Biochemist: The target is the Corynebacterium hydrogenase assembly chaperone HypC/HupF: MCLGIPAKVLAIADGPLPMAMVDMAGQKRQCSAMYVPELVVGDWVFVQNGFIMNVLDEQEAKDSLAAIEEYNLIEHVAEVSPKRRT

The starting design is a 91-residue minibinder: SPEEIEREEERNFKKIMKEFSEEERNFVIRELAKVYGGDRERAIREFERKSREFAFAAMRRLRAKGLAGKYSLLELKNVVFQSLKIFIENN

A model of the two together, with the target as the first chain:
């Protein structure tokens, strides 16, 4: 479940169903890139329901992650949990 | 014009949806019903709504990349079908 944690694009497989591998808080996840045709490796992105929704400013993404870690402790970052329902 | 582009996209969406087999439609509706608590009527409405969203997104992406017309209706249907599966798997 993607709860708005920023992710960094590691790889892109282009094509009619464009897929990207992202690093979401240390977990690699496959997401659709269909909404962002200009996506490049290294972009920071917002992911929702398995889809990359938009590109973020790199500094804004890092600031958001730092704030999340401050409020949730590293062990409580829920976005790294699998869809296994947590 | 924006209106002419949208009308063409609507025509192409309808052609894409004709590429779904009955087995594929039934599979997607059944899986969407699970997402929506067993509500089959909602699953049918969401099948059309989500399929339209994914088809338009796919066509617009290809146009933005200069690849309009490079993919068959069957290939675009498979994009829609796989996008529906991604949505289902993430809900």
């Amino acid at each position: 479940m993607c709860l708005g944690i920023p992710a960094k694009v590691l790889a892109i497989a282009d094509g009619p169903l464009p897929m990207a591998m992202v690093d979401m808080a240390g977990q690699k996840r496959q997401c659709s890139a269909m909404y962002v045709p200009e996506l490049v490796v290294g972009d920071w992105v917002f992911v929702q329901n398995g889809f990359i929704m938009n590109v973020l400013d790199e500094q804004e993404a890092k600031d958001s992650l730092a704030a999340i870690e401050e409020y949730n402790l590293i062990e409580h970052v829920a976005e790294v949990s699998p869809k296994r329902r947590t | 014009s924006p209106e002419e582009i949208e009308r063409e996209e609507e025509r192409n969406f309808k052609k894409i949806m004709k590429e779904f087999s009955e087995e594929e439609r039934n599979f997607v509706i059944r899986e969407l019903a699970k997402v929506y608590g067993g509500d089959r009527e909602r699953a049918i409405r969401e099948f059309e709504r989500k399929s339209r969203e994914f088809a338009f997104a796919a066509m617009r992406r290809l146009r933005a990349k200069g690849l309009a017309g490079k993919y068959s209706l069957l290939e675009l249907k498979n994009v829609v079908f796989q996008s529906l599966k991604i949505f289902i798997e993430n809900n």

Where do they meet?

Structural biologist: Binder helices 3 and 4 cover a largely nonpolar patch on the target, including loop residues P16, L17, P18, M34, Y35, P37, N49 and G50, and strand residues M19 and F51. All structures and binding outcomes here are computed predictions, not measurements.

Biochemist: In the binder, F54 rests on target F51, and Q82 on target L17. What does F54->N + Q82->T do?

Structural biologist: Predicted binding is greatly reduced, with no reliable placement of the binder. Losing an aromatic contact may be responsible, but neither substitution is tested alone. The starting design remains the template, our best design so far.

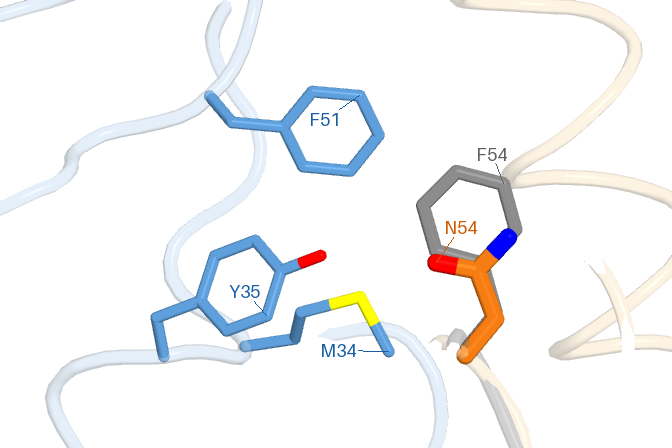
F54->N overlaid on the template's pose near target M34, Y35 and F51, with the old side chain gray, the new one orange and target residues blue. Dashes in these pictures mark polar contacts in a single prediction; the discussion ignores those that don't recur across predictions.

Biochemist: Binder I86 lies against target M19, G50 and F51. How about F54->Y + I86->F?

Structural biologist: This mutant is expected to be a much weaker binder, and its position is uncertain. The added hydroxyl or the bulkier ring might crowd target F51.

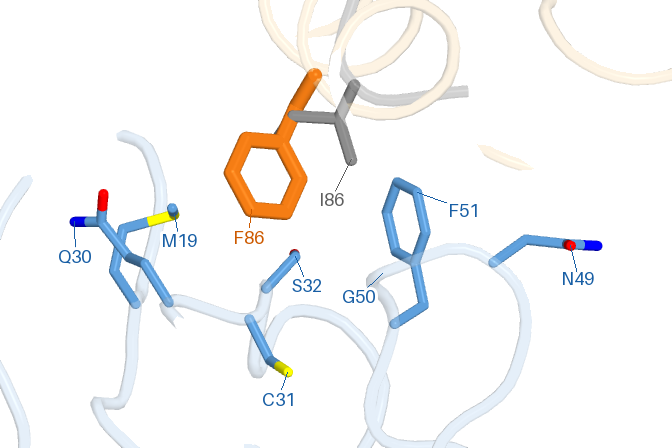
I86->F near target M19, G50 and F51.

Biochemist: And E89->W, at a binder position with no consistent target contact?

Structural biologist: Predicted binding drops sharply, leaving no convincing complex. The contacts don't explain why.

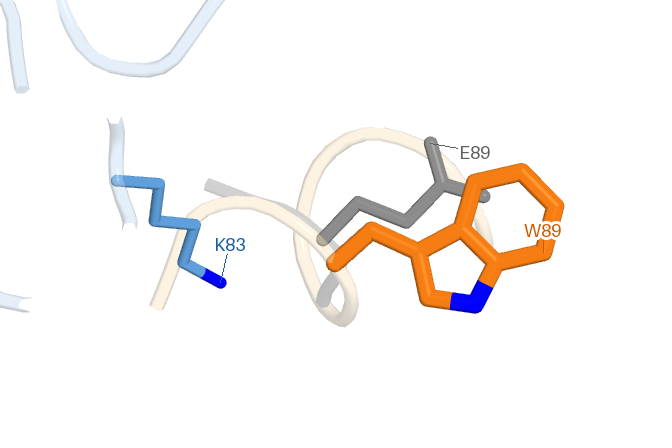
E89->W overlaid on the template's pose near target K83.

Biochemist: Binder V35, in helix 2, has no regular target partner, while terminal N91 grazes target N49. What about V35->I + N91->Q?

Structural biologist: Predicted binding is improved, and this mutant becomes the template. Q91 hydrogen-bonds to target N49, while I35 still lacks a partner. Glutamine's longer reach plausibly helps, though either substitution could contribute.

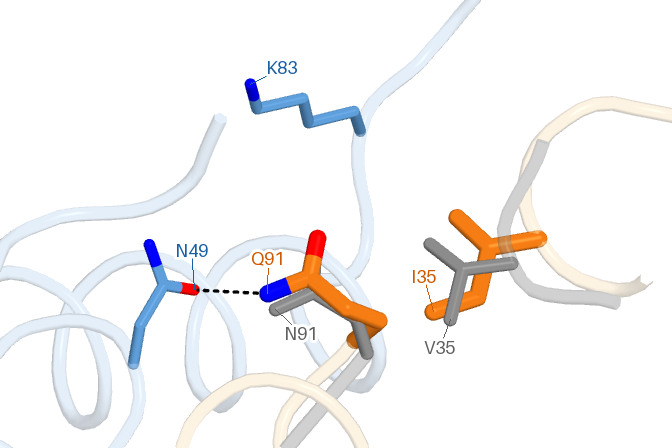
V35->I + N91->Q, with target N49 and K83.

Biochemist: Binder S83, in helix 4, sits against target F51. What happens with S83->A?

Structural biologist: Predicted binding is greatly reduced, without a dependable pose. Alanine removes only the hydroxyl, and no hydrogen bond to the target accounts for the loss.

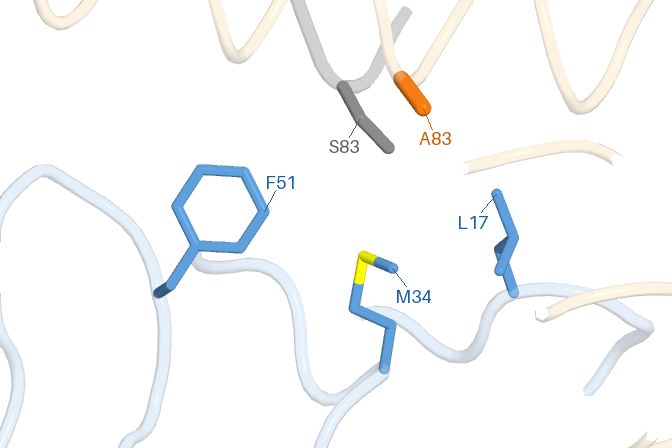
S83->A near target L17, M34 and F51.

Biochemist: Y71, in a binder loop, leans on target P16. How does Y71->Q fare?

Structural biologist: It is expected to bind far more weakly, and no clear arrangement emerges. Aromatic rings pack well against proline, which flexible, polar glutamine probably cannot match.

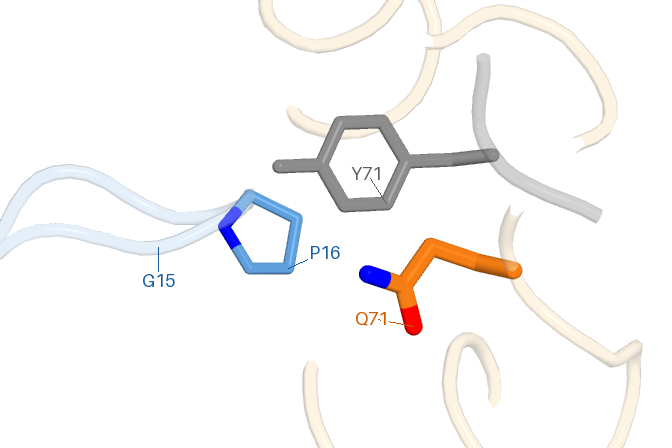
Y71->Q near target G15 and P16.

Biochemist: What about R52->H in helix 3, where arginine makes no lasting target contact?

Structural biologist: The mutant is expected to be a stronger binder, so H52 joins the template. Histidine makes no lasting contact either, so any effect is presumably indirect.

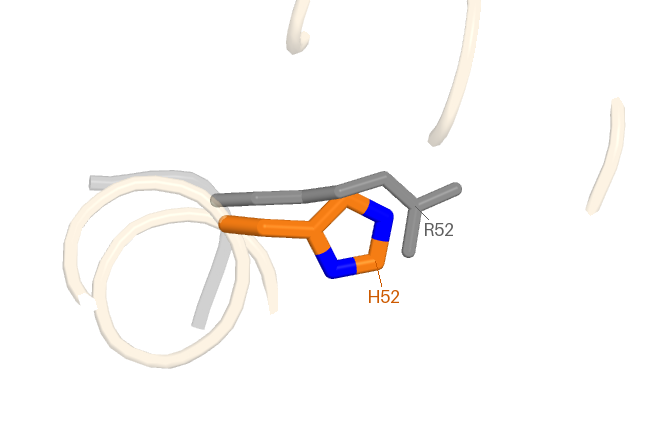
R52->H, with no target residue close enough to draw.

Biochemist: Binder E53 hydrogen-bonds to target Y35, and A57 nestles against target M34 and Y35. What does E53->L + A57->N give?

Structural biologist: Much reduced predicted binding, with the placement unresolved. Leucine cannot keep that hydrogen bond, and asparagine may be too large or polar for its spot. Their effects can't be separated.

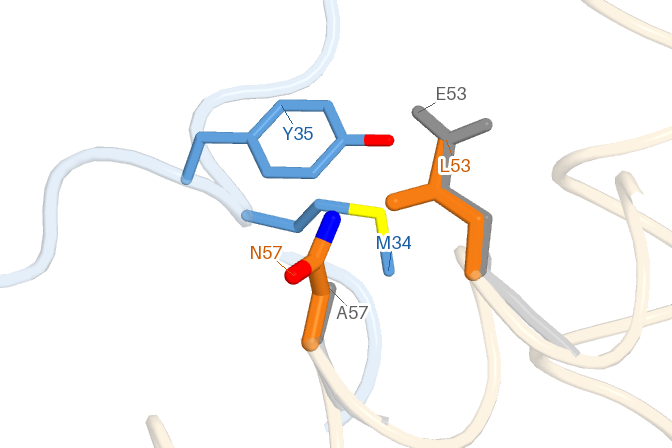
E53->L + A57->N overlaid on the template's pose near target M34 and Y35.

Biochemist: And A57->K + I86->S, changing that alanine and the isoleucine over target M19, G50 and F51?

Structural biologist: Predicted binding falls steeply, and no pose is trustworthy. Lysine may force a long, charged side chain into a snug space, while serine probably gives up hydrophobic packing. Either could be enough.

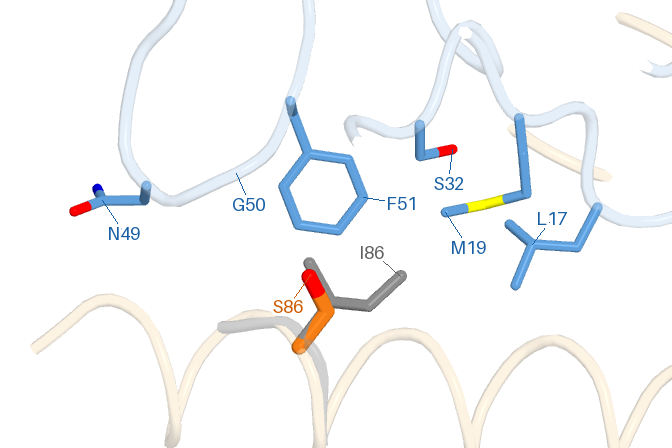
I86->S overlaid on the template's pose near target M19, G50 and F51.

Biochemist: Back at the tyrosine on target P16, what does Y71->L do?

Structural biologist: A much weaker binder is expected, with no settled orientation. Since both glutamine and leucine fall short, the flat ring probably matters beyond simple hydrophobicity.

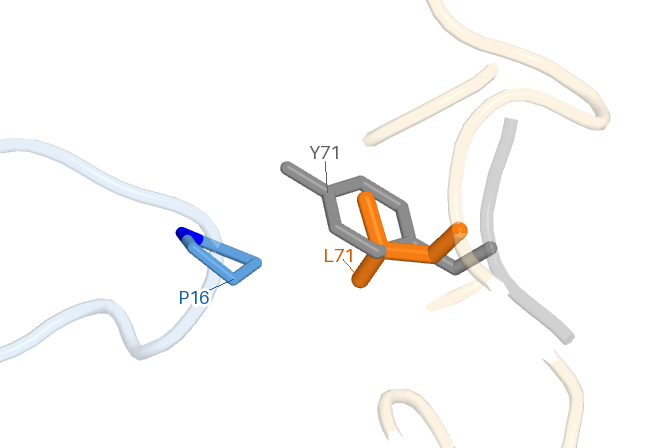
Y71->L beside target P16.

Biochemist: Binder R61 forms a salt bridge with target D14, hydrogen-bonds to the G15 backbone, and touches P18 and M34. Binder F87 meets target N49. What about R61->L + F87->S?

Structural biologist: Predicted binding is greatly reduced. L61 touches target P18 and P37 without arginine's polar bonds, and S87 only brushes target F51. Binder L62 gains contact with target P16, but S83 loses target F51 and Q91 loses its bond to target N49. Shortening these side chains may shift the interface, though neither can be blamed alone.

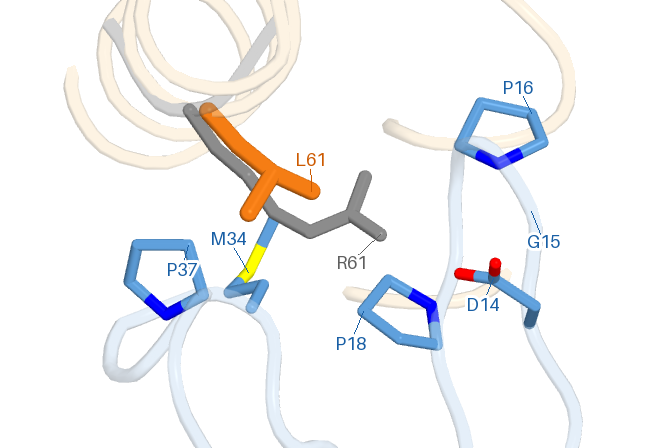
R61->L near target D14, P18, M34 and P37.

Biochemist: The template's Q91 hydrogen-bonds to target N49. What follows from Q91->M?

Structural biologist: Predicted binding is essentially unchanged, and Q91 stays. Methionine makes only glancing contact with target N49, suggesting that the hydrogen bond is dispensable.

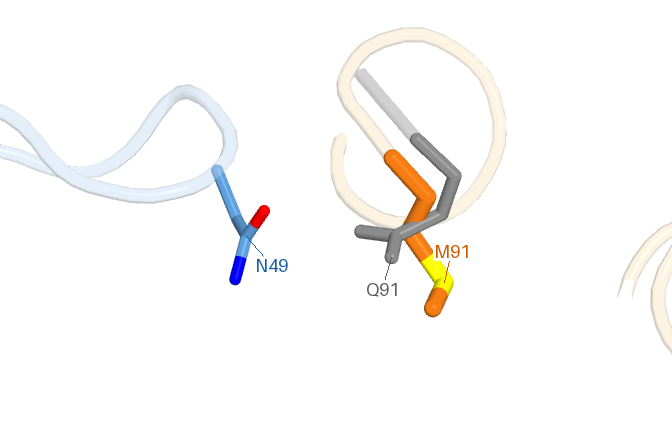
Q91->M beside target N49.

Biochemist: What about R61->Y, replacing the arginine that engages target D14, G15, P18 and M34?

Structural biologist: Predicted binding is improved, making this the template. Y61 lies against target P18, M34 and P37. Binder A64 and K65 now touch P37, and K65 hydrogen-bonds to its backbone. Gone are arginine's polar bonds, K65's salt bridge to target D14, and E53's bond to target Y35. A broad ring among prolines and methionine, plus the neighboring contacts, apparently outweighs those losses.

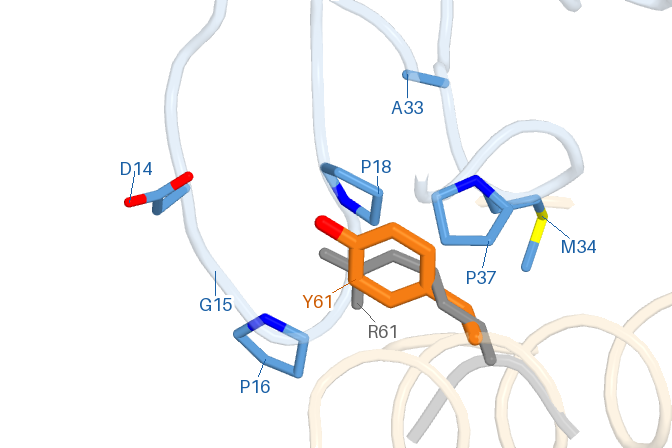
R61->Y near target D14, P18, M34 and P37.

Biochemist: Binder S83 still touches target F51. What does S83->A do on this template?

Structural biologist: Predicted binding is about unchanged, so serine stays. A83 contacts target M34 and F51. The same substitution was very costly before H52 and Y61 arrived, so the updated template may be more forgiving.

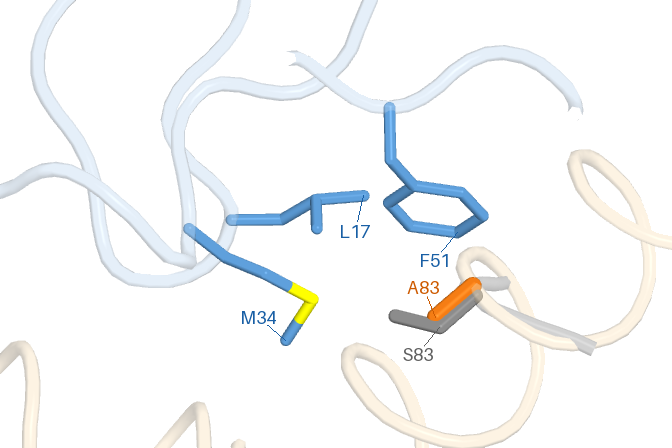
S83->A with target L17, M34 and F51.

Biochemist: Binder A55, in helix 3, has no persistent target contact. How about A55->F + S83->A?

Structural biologist: The mutant is expected to bind about as well, and the template stands. A83 touches target F51, and E53 regains its bond to target Y35. F55 finds no stable partner, which may be why its ring adds nothing evident.

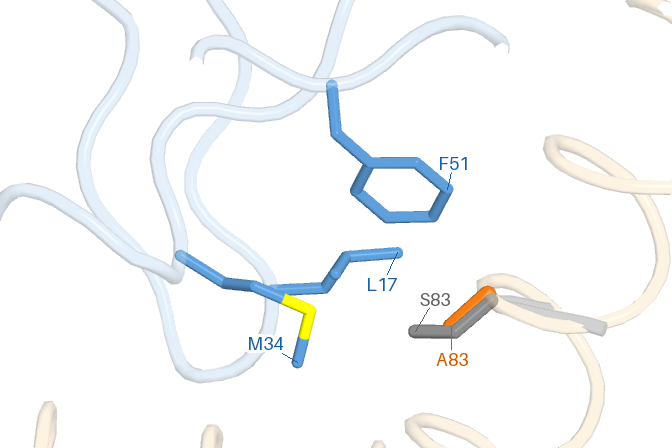
S83->A in the double mutant, near target L17, M34 and F51.

Biochemist: Binder K50, on the same helix, also lacks a steady partner. What does K50->L do?

Structural biologist: It leaves predicted binding roughly unchanged and isn't kept. L50 doesn't engage the target consistently. E53 both touches and hydrogen-bonds to target Y35, apparently to little benefit.

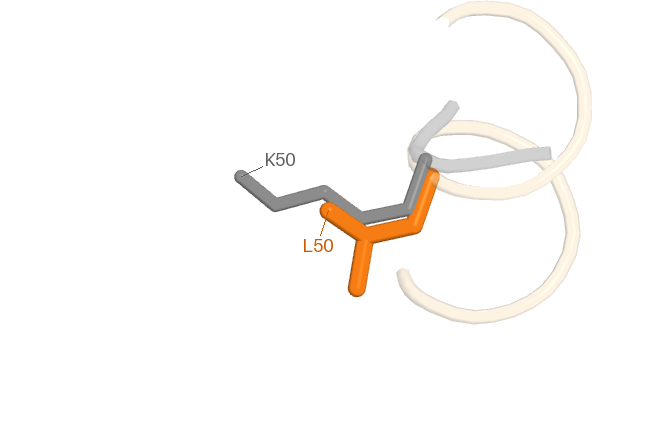
K50->L, with no target residue near enough to show.

Biochemist: Which design is best overall?

Structural biologist: The one carrying V35->I + R52->H + R61->Y + N91->Q. Its interface is confidently modelled, and it is expected to be a much stronger binder than the starting design: SPEEIEREEERNFKKIMKEFSEEERNFVIRELAKIYGGDRERAIREFERKSHEFAFAAMRYLRAKGLAGKYSLLELKNVVFQSLKIFIENQ

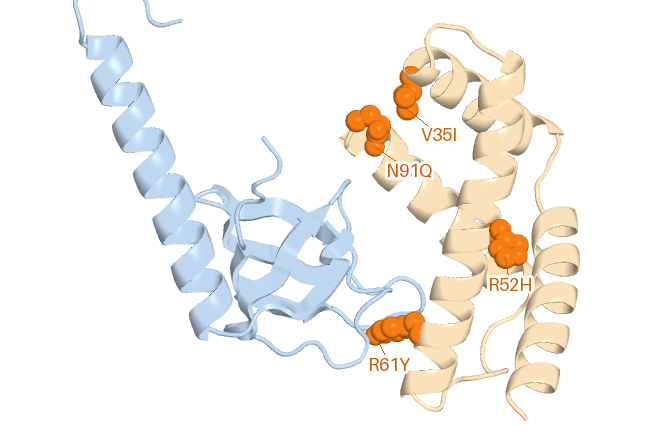
The whole final complex, with the target pale blue, the binder pale orange and the substituted side chains as orange spheres.

Biochemist: So what does this target want from a binder?

Structural biologist: The predictions favor aromatic rings against its prolines: binder Y61 on target P18, M34 and P37, and binder Y71 on target P16. They also favor keeping F54 on target F51, a small A57 against target M34 and Y35, and a hydrophobic I86 over target M19, G50 and F51. Evidence for those three, and for F87 beside target N49, comes only from paired substitutions.

At the edge, binder position 91 accepts glutamine or methionine. Histidine is favored at 52 despite lacking a steady contact, and serine is safer at 83, where tolerance of alanine depends on the template. The predictions argue against glutamine or leucine at 71 and tryptophan at 89, and suggest caution over adding bulk or polarity at 54, 57 and 86.